Mutating a nanobody against a LAGLIDADG homing endonuclease

The target is a LAGLIDADG homing endonuclease domain-containing protein from the Patescibacteria group: MVSADYIVGLTDGEGCFYVNLRPDATPRSKQSAVETHFYLKLRDDHLDLLKEVKEAFGCGAIYYQKERRQNHSPCYRFGINSQKDVQEVLIPFFEEHPLRGPKQVSFLLFKQIAKMVFTKEHLTSEGLEKIRRLKLTMNHRARPVREIRSPGGNVTKP

The starting nanobody, numbered sequentially along its chain, is: EVQLVESGGGLVQAGGSLRLSCAASGRTDIINIAGWFRQAPGKERTFVARINLILGSTYYADSVKGRFTISRDNAKNTVYLQMNSLKPEDTAIYYCAAGRRAPSESDYDYWGQGTQVTVSS

Here is the predicted structure of the unmutated complex.
Amino acid sequence: MVSADYIVGLTDGEGCFYVNLRPDATPRSKQSAVETHFYLKLRDDHLDLLKEVKEAFGCGAIYYQKERRQNHSPCYRFGINSQKDVQEVLIPFFEEHPLRGPKQVSFLLFKQIAKMVFTKEHLTSEGLEKIRRLKLTMNHRARPVREIRSPGGNVTKP
Amino acid sequence: EVQLVESGGGLVQAGGSLRLSCAASGRTDIINIAGWFRQAPGKERTFVARINLILGSTYYADSVKGRFTISRDNAKNTVYLQMNSLKPEDTAIYYCAAGRRAPSESDYDYWGQGTQVTVSS
Repeated sequence: MVSADYIVGLTDGEGCFYVNLRPDATPRSKQSAVETHFYLKLRDDHLDLLKEVKEAFGCGAIYYQKERRQNHSPCYRFGINSQKDVQEVLIPFFEEHPLRGPKQVSFLLFKQIAKMVFTKEHLTSEGLEKIRRLKLTMNHRARPVREIRSPGGNVTKP
Repeated sequence: EVQLVESGGGLVQAGGSLRLSCAASGRTDIINIAGWFRQAPGKERTFVARINLILGSTYYADSVKGRFTISRDNAKNTVYLQMNSLKPEDTAIYYCAAGRRAPSESDYDYWGQGTQVTVSS
């Protein structure tokens, strides 16, 4: 059975904190317009490892990711996708066991967005717009920030 | 397959403390999460606290955060709820629950019979 420190190390290398803003969001559908996900994607010979991670968290699902593009190997993806599991399992775990690499900043932005969703702040125009700005900050983190911003390189500005 | 027995309830004055225990027996290898729920008279059962028995991480209802602490003793297959700064609104039957998966209420397959906590002013 994997330990907490093992999951932190695996996430530093292979984890993803992902926020999806659905393009068809309307005022009536605001709650469903913001999705928060945690993924670990590993080659298909790591299925048993992902089963241990799922067992340890006690939630989430494992998906087979068939790849049709050239030069892409098939993978398994462990995901924590429900807002309840993200808020009640995932976030408390990484608050108690912080990441050690650059994904710690990604986690903090993700946590801020997830808490806004949990408190229903995303149902207001002001809250949803703040989430959009935080997501843009996350996207600049995924791109070379220094190509877009000054050399000062602040990681995020929540 | 799993039996849960609560103990430690009783009558306490407001501001006081109690420690509840939940002893698990039987197939304890099939449970990965344990928690406490409570039910006040005439009200629905509500979540109090939960602990991941593998990773040790915890989660609390807002109404008890900072006053209650959930913990475990893996050697004794026992989960505890330390309740401090008790208020009359904490008066309820407290139920221990356990299951394989967090955090959906439908994932708690095993429940104790409950222990009464009464907080007097």

All structures and effects here come from prediction and scoring, and none has been confirmed by experiment.

1. With T58L in CDR2 and P103D in CDR3, predicted binding is greatly reduced. In the parent, the starting design, Thr58 only grazes target Pro92 and Glu96, while Pro103 rests on target Val89. The variant has no reliable pose. Aspartate may be unwelcome near target Asp85 and Glu88, but the two mutations cannot be separated.

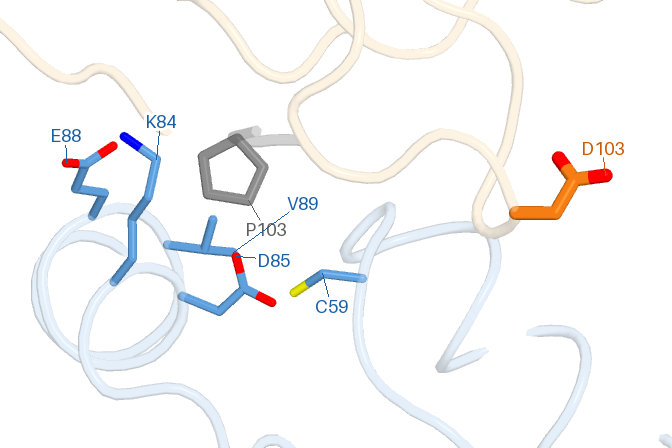
P103D laid onto the parent's pose near target Asp85, Glu88 and Val89, with the old side chain gray, the new one orange and target residues blue. Only one of the repeated predictions is pictured each time, with dashes for its possible hydrogen bonds; the text goes by what most predictions agree on, which may be fewer bonds.

2. R50K in CDR2, together with P103T, is superior by the score. Lys50 keeps the salt bridge to target Glu88 without the arginine's close approach to the like-charged target Lys84. Thr103 gives up proline's contact with target Val89, but packs against Asp85 and hydrogen-bonds through its backbone to Lys84. Either could account for the gain, and both pass into the new parent.

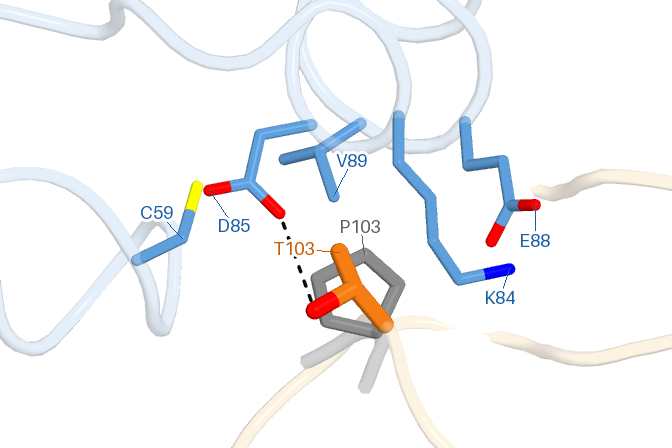
P103T with target Lys84, Asp85, Glu88 and Val89.

3. The predicted effect of T58I and Y59H, both in CDR2, is strongly negative. In this parent, Thr58 hydrogen-bonds to target Glu96 through both backbone and side chain, and Tyr59 lies against target Glu88. Isoleucine has no hydroxyl and histidine offers a smaller ring, which may explain why no dependable pose emerges.

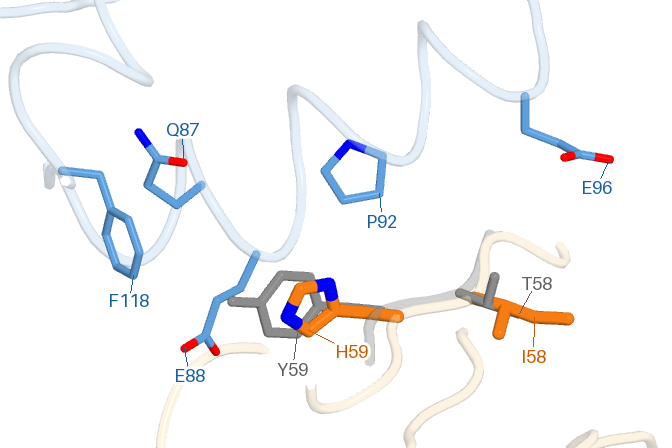
Y59H and T58I with target Gln87, Glu88, Pro92 and Glu96.

4. T58R with A102R in CDR3 leaves predicted binding essentially unchanged, so the parent stays. Arg58 retains the backbone hydrogen bond to target Glu96 and forms a salt bridge with it. Arg102 finds no steady partner, where alanine brushed the target. Meanwhile binder Thr103 loses its bond to target Lys84, and binder Lys50 sits close to that same positive charge. Gains and losses may cancel.

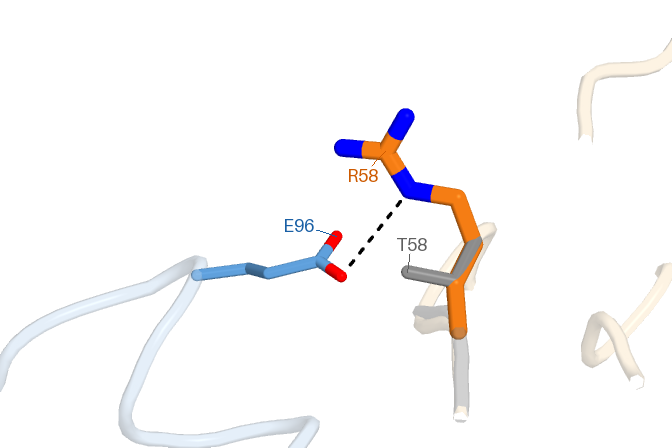
T58R beside target Glu96.

5. The CDR2 pair L55M and G56H is far inferior by the score. Leu55 normally nestles among target Ala4, Ile7, Ala56, Phe57 and Phe93, while Gly56 scarcely reaches target Glu96. The variant cannot be placed with confidence. Flexible methionine may fit this hydrophobic patch poorly, or the loop may need its glycine.

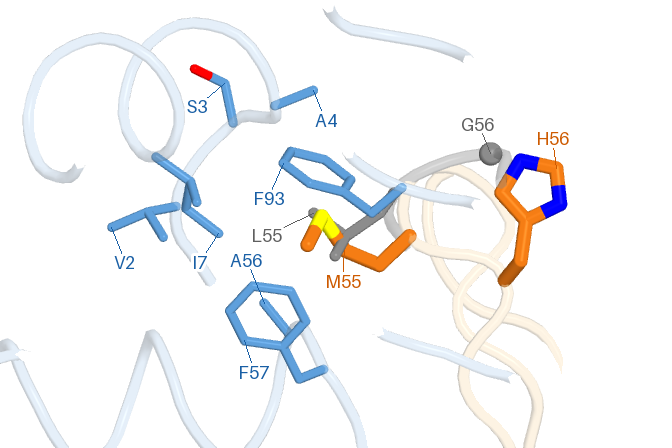
L55M and G56H with target Ala4, Ile7, Ala56, Phe57 and Phe93.

6. Predicted binding is reduced by L55F with T103S. Phe55 keeps the leucine's partners, adding target Ser3 and a backbone hydrogen bond to target His97. Ser103 stays bonded to target Lys84 and trades packing on Asp85 for a hydrogen bond. Binder Tyr59 gains contact with target Gln87, but binder Ser57 leaves target Phe93. The contacts do not readily explain the decline, and the parent is kept.

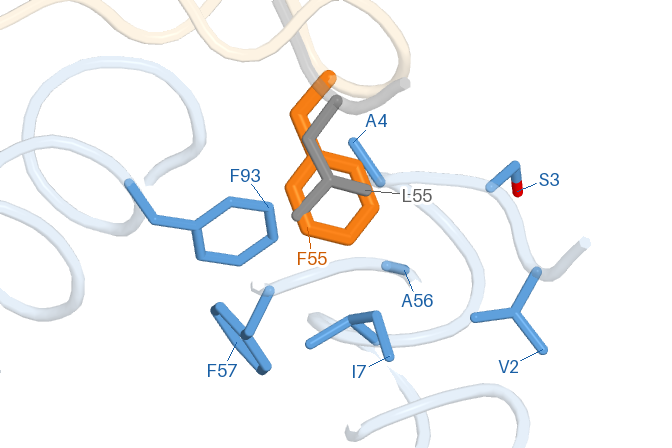
L55F with target Ser3, Ala4, Ile7, Phe57 and Phe93.

7. L55I alone has a strongly negative predicted effect. Leucine's fit against target Ile7, Phe57 and Phe93 gives way to an uncertain pose. Isoleucine is just as large and hydrophobic but branches nearer the backbone, so shape seems to matter here.

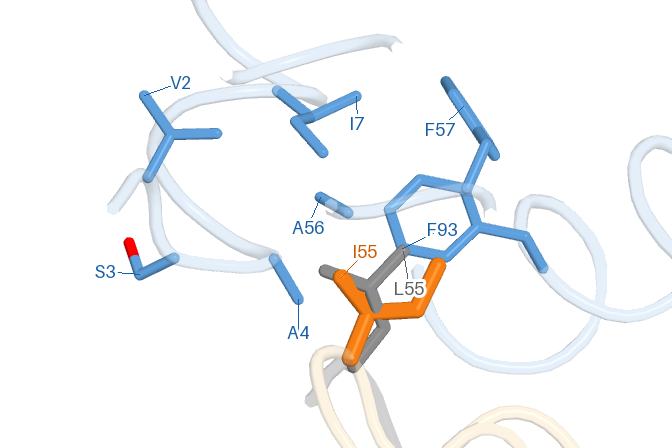
L55I with target Ile7, Ala56, Phe57 and Phe93.

8. Combining R101S and S104Y in CDR3 sharply reduces predicted binding, and no reliable pose remains. In the parent, Arg101 only skims target Gly58, and Ser104 target Lys84. Such light contacts cannot explain the loss, although a missing charge or a bulky ring might unsettle the loop.

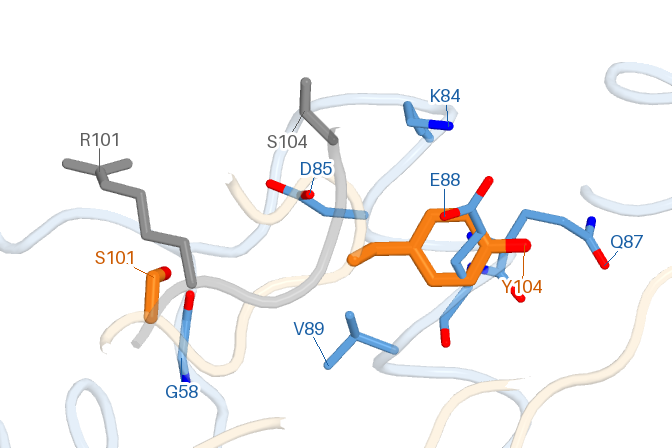
R101S and S104Y laid onto the parent's pose near target Gly58, Lys84, Asp85 and Glu88.

9. By the score, L55K is far inferior. It puts a charged amine where leucine meets target Ile7, Phe57 and Phe93, and the complex is no longer confidently modelled. Burying a charge among these nonpolar side chains is probably costly.

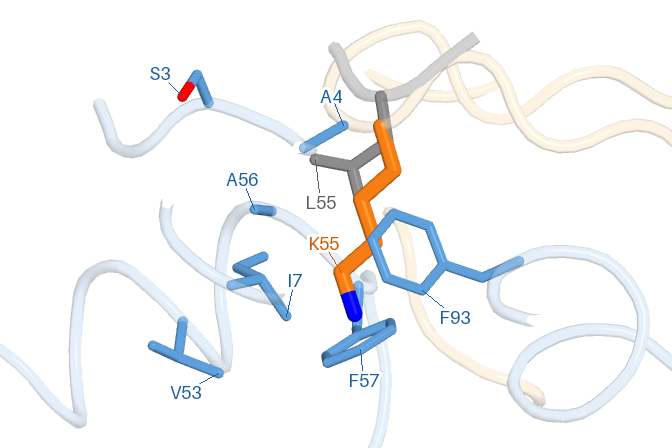
L55K laid onto the parent's pose among target Ile7, Ala56, Phe57 and Phe93.

10. For I54L in CDR2, the predicted effect is negative. Ile54 packs against target Met1 and Ala56, whereas Leu54 keeps Met1 but exchanges Ala56 for Glu55. A hydrocarbon side chain may be less well served by that acidic neighbour, and the parent keeps its isoleucine.

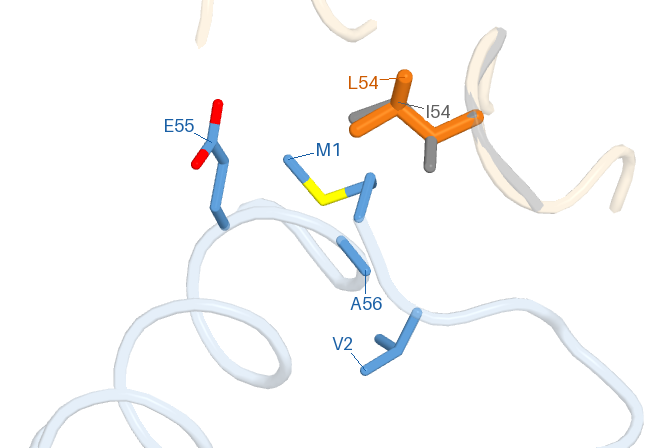
I54L with target Met1, Val2, Glu55 and Ala56.

11. G56I greatly reduces predicted binding and leaves the pose unresolved. Gly56 hardly meets target Glu96, so lost contacts are an unlikely cause. As with histidine in step 5, a side chain here may hinder a backbone turn that positions binder Leu55.

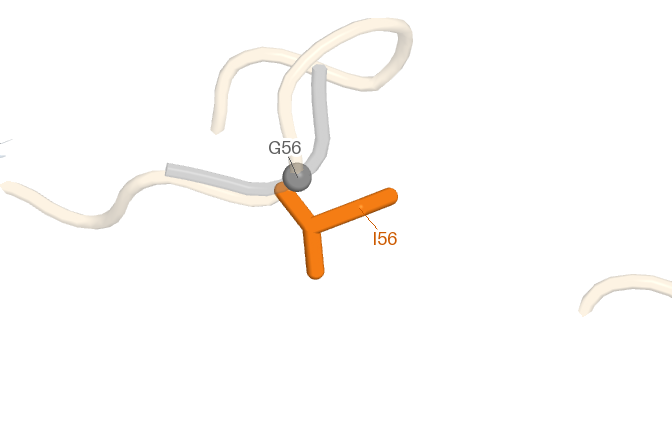
G56I, with no target residue near enough to be drawn.

12. R100Q in CDR3, paired with T103S, is inferior by the score. Arg100 forms a salt bridge with target Glu55, while neutral Gln100 merely brushes target Gly58. Ser103 again hydrogen-bonds to target Lys84 and Asp85. The lost bridge is a plausible cause, but serine features in step 6 too and may share the cost.

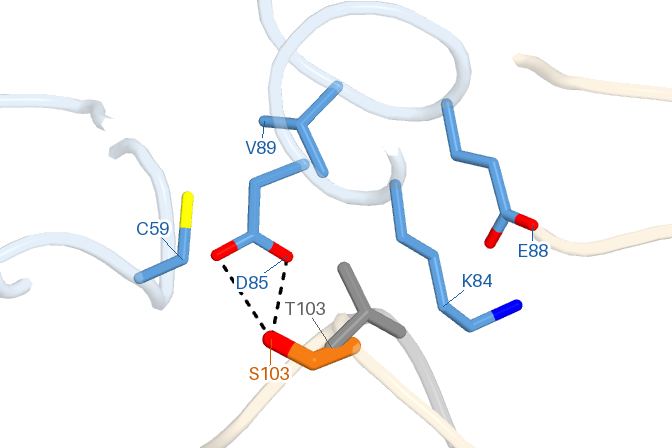
T103S with target Lys84, Asp85, Glu88 and Val89.

13. The predicted effect of K50N with S57P in CDR2 is strongly negative, with no trustworthy pose. Asparagine cannot reproduce the salt bridge from Lys50 to target Glu88. Proline constrains the backbone where Ser57 touches target Phe93. Either could be responsible.

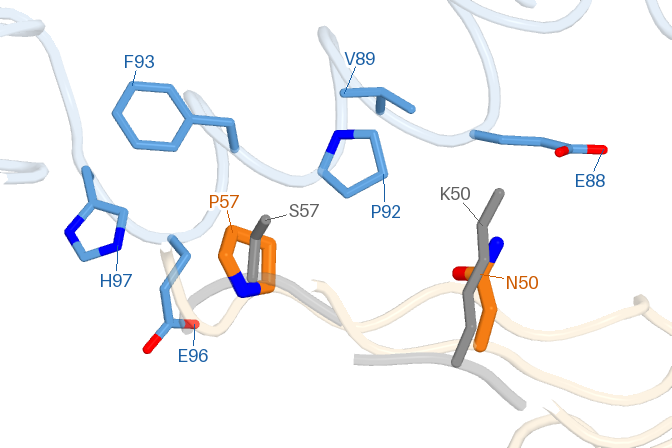
S57P and K50N with target Glu88, Val89, Pro92 and Phe93.

14. With T103D alone, predicted binding is reduced. Threonine's backbone bond to target Lys84 and its packing on Asp85 both go, and Asp103 only grazes target Lys54. Binder Lys50 also ends up near target Lys84. Repulsion from the target's Asp85 and Glu88 may displace the aspartate, which would fit step 1.

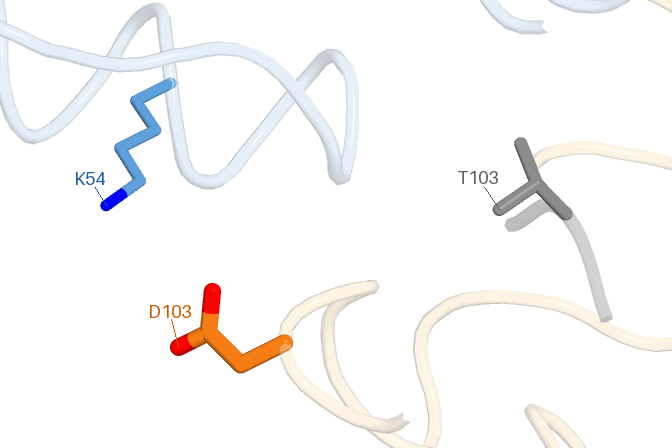
T103D near target Lys54, with the parent laid onto the new pose.

15. S57Y with T58K is superior by the score. Ser57 reached only target Phe93, but Tyr57 spreads over target Phe57, Val89, Pro92 and Phe93 and hydrogen-bonds to the backbone of Phe57. Lys58 replaces threonine's hydrogen bonds to target Glu96 with a salt bridge. A ring suits this nonpolar surface and a cation suits the glutamate, though neither is tested alone. Both are carried forward.

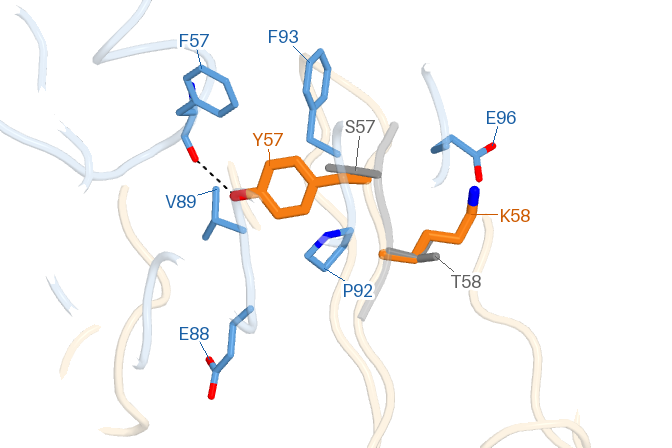
S57Y and T58K with target Phe57, Val89, Pro92, Phe93 and Glu96.

16. R100E reduces predicted binding severely. The salt bridge to target Glu55 becomes an encounter between two acids, and binder Asn32 in CDR1 loses its hydrogen bond to the Glu55 backbone. Taken with step 12, this suggests that position 100 needs its positive charge.

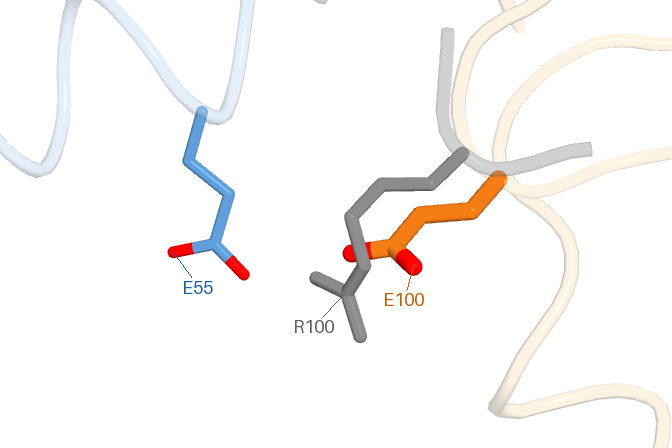
R100E beside target Glu55.

17. Predicted binding is improved by I54Q, which is kept. Gln54 preserves isoleucine's packing on target Met1 and Ala56 and adds a hydrogen bond to the backbone of target Val2. Binder Asn32 gains a bond to the target's Ala56 backbone, and binder Arg101 now packs against target Cys59. Glutamine seems to combine the necessary packing with a polar tip that neither isoleucine nor leucine offers.

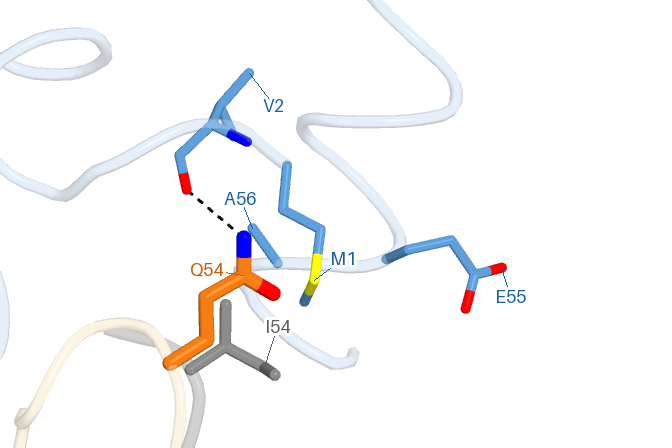
I54Q with target Met1, Val2, Glu55 and Ala56.

The best design carries R50K, I54Q, S57Y, T58K and P103T, has a confidently predicted interface, and is far superior to the start by the score: EVQLVESGGGLVQAGGSLRLSCAASGRTDIINIAGWFRQAPGKERTFVAKINLQLGYKYYADSVKGRFTISRDNAKNTVYLQMNSLKPEDTAIYYCAAGRRATSESDYDYWGQGTQVTVSS

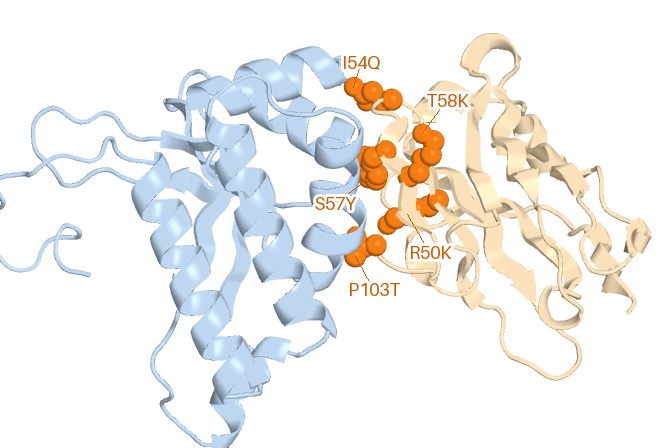
The final complex, with the target pale blue, the binder pale orange and the side chains that differ from the start as orange spheres.

Against this target, the predictions favor a hydrophobic centre supplied by CDR2. Binder Leu55 fits among target Ala4, Ile7, Ala56, Phe57 and Phe93, and Tyr57 extends the coverage to Val89 and Pro92. Around them, positive side chains meet the target's glutamates: Lys50 with Glu88, Lys58 with Glu96 and Arg100 with Glu55. Binder Asn32, Asn52 and Gln54 offer amides to the target's backbone, Tyr59 packs against target Gln87 and Glu88, and a small, neutral Thr103 engages target Lys84 and Asp85.

The predictions argue against replacing binder Leu55, even with its isomer, against replacing Gly56 with a bulky residue, and against acids at 100 or 103. Leucine is disfavored at 54, as are aliphatic residues at 58, though the latter appear only in double mutants. Positive charge seems most useful where it has an acidic partner and stays clear of target Lys84.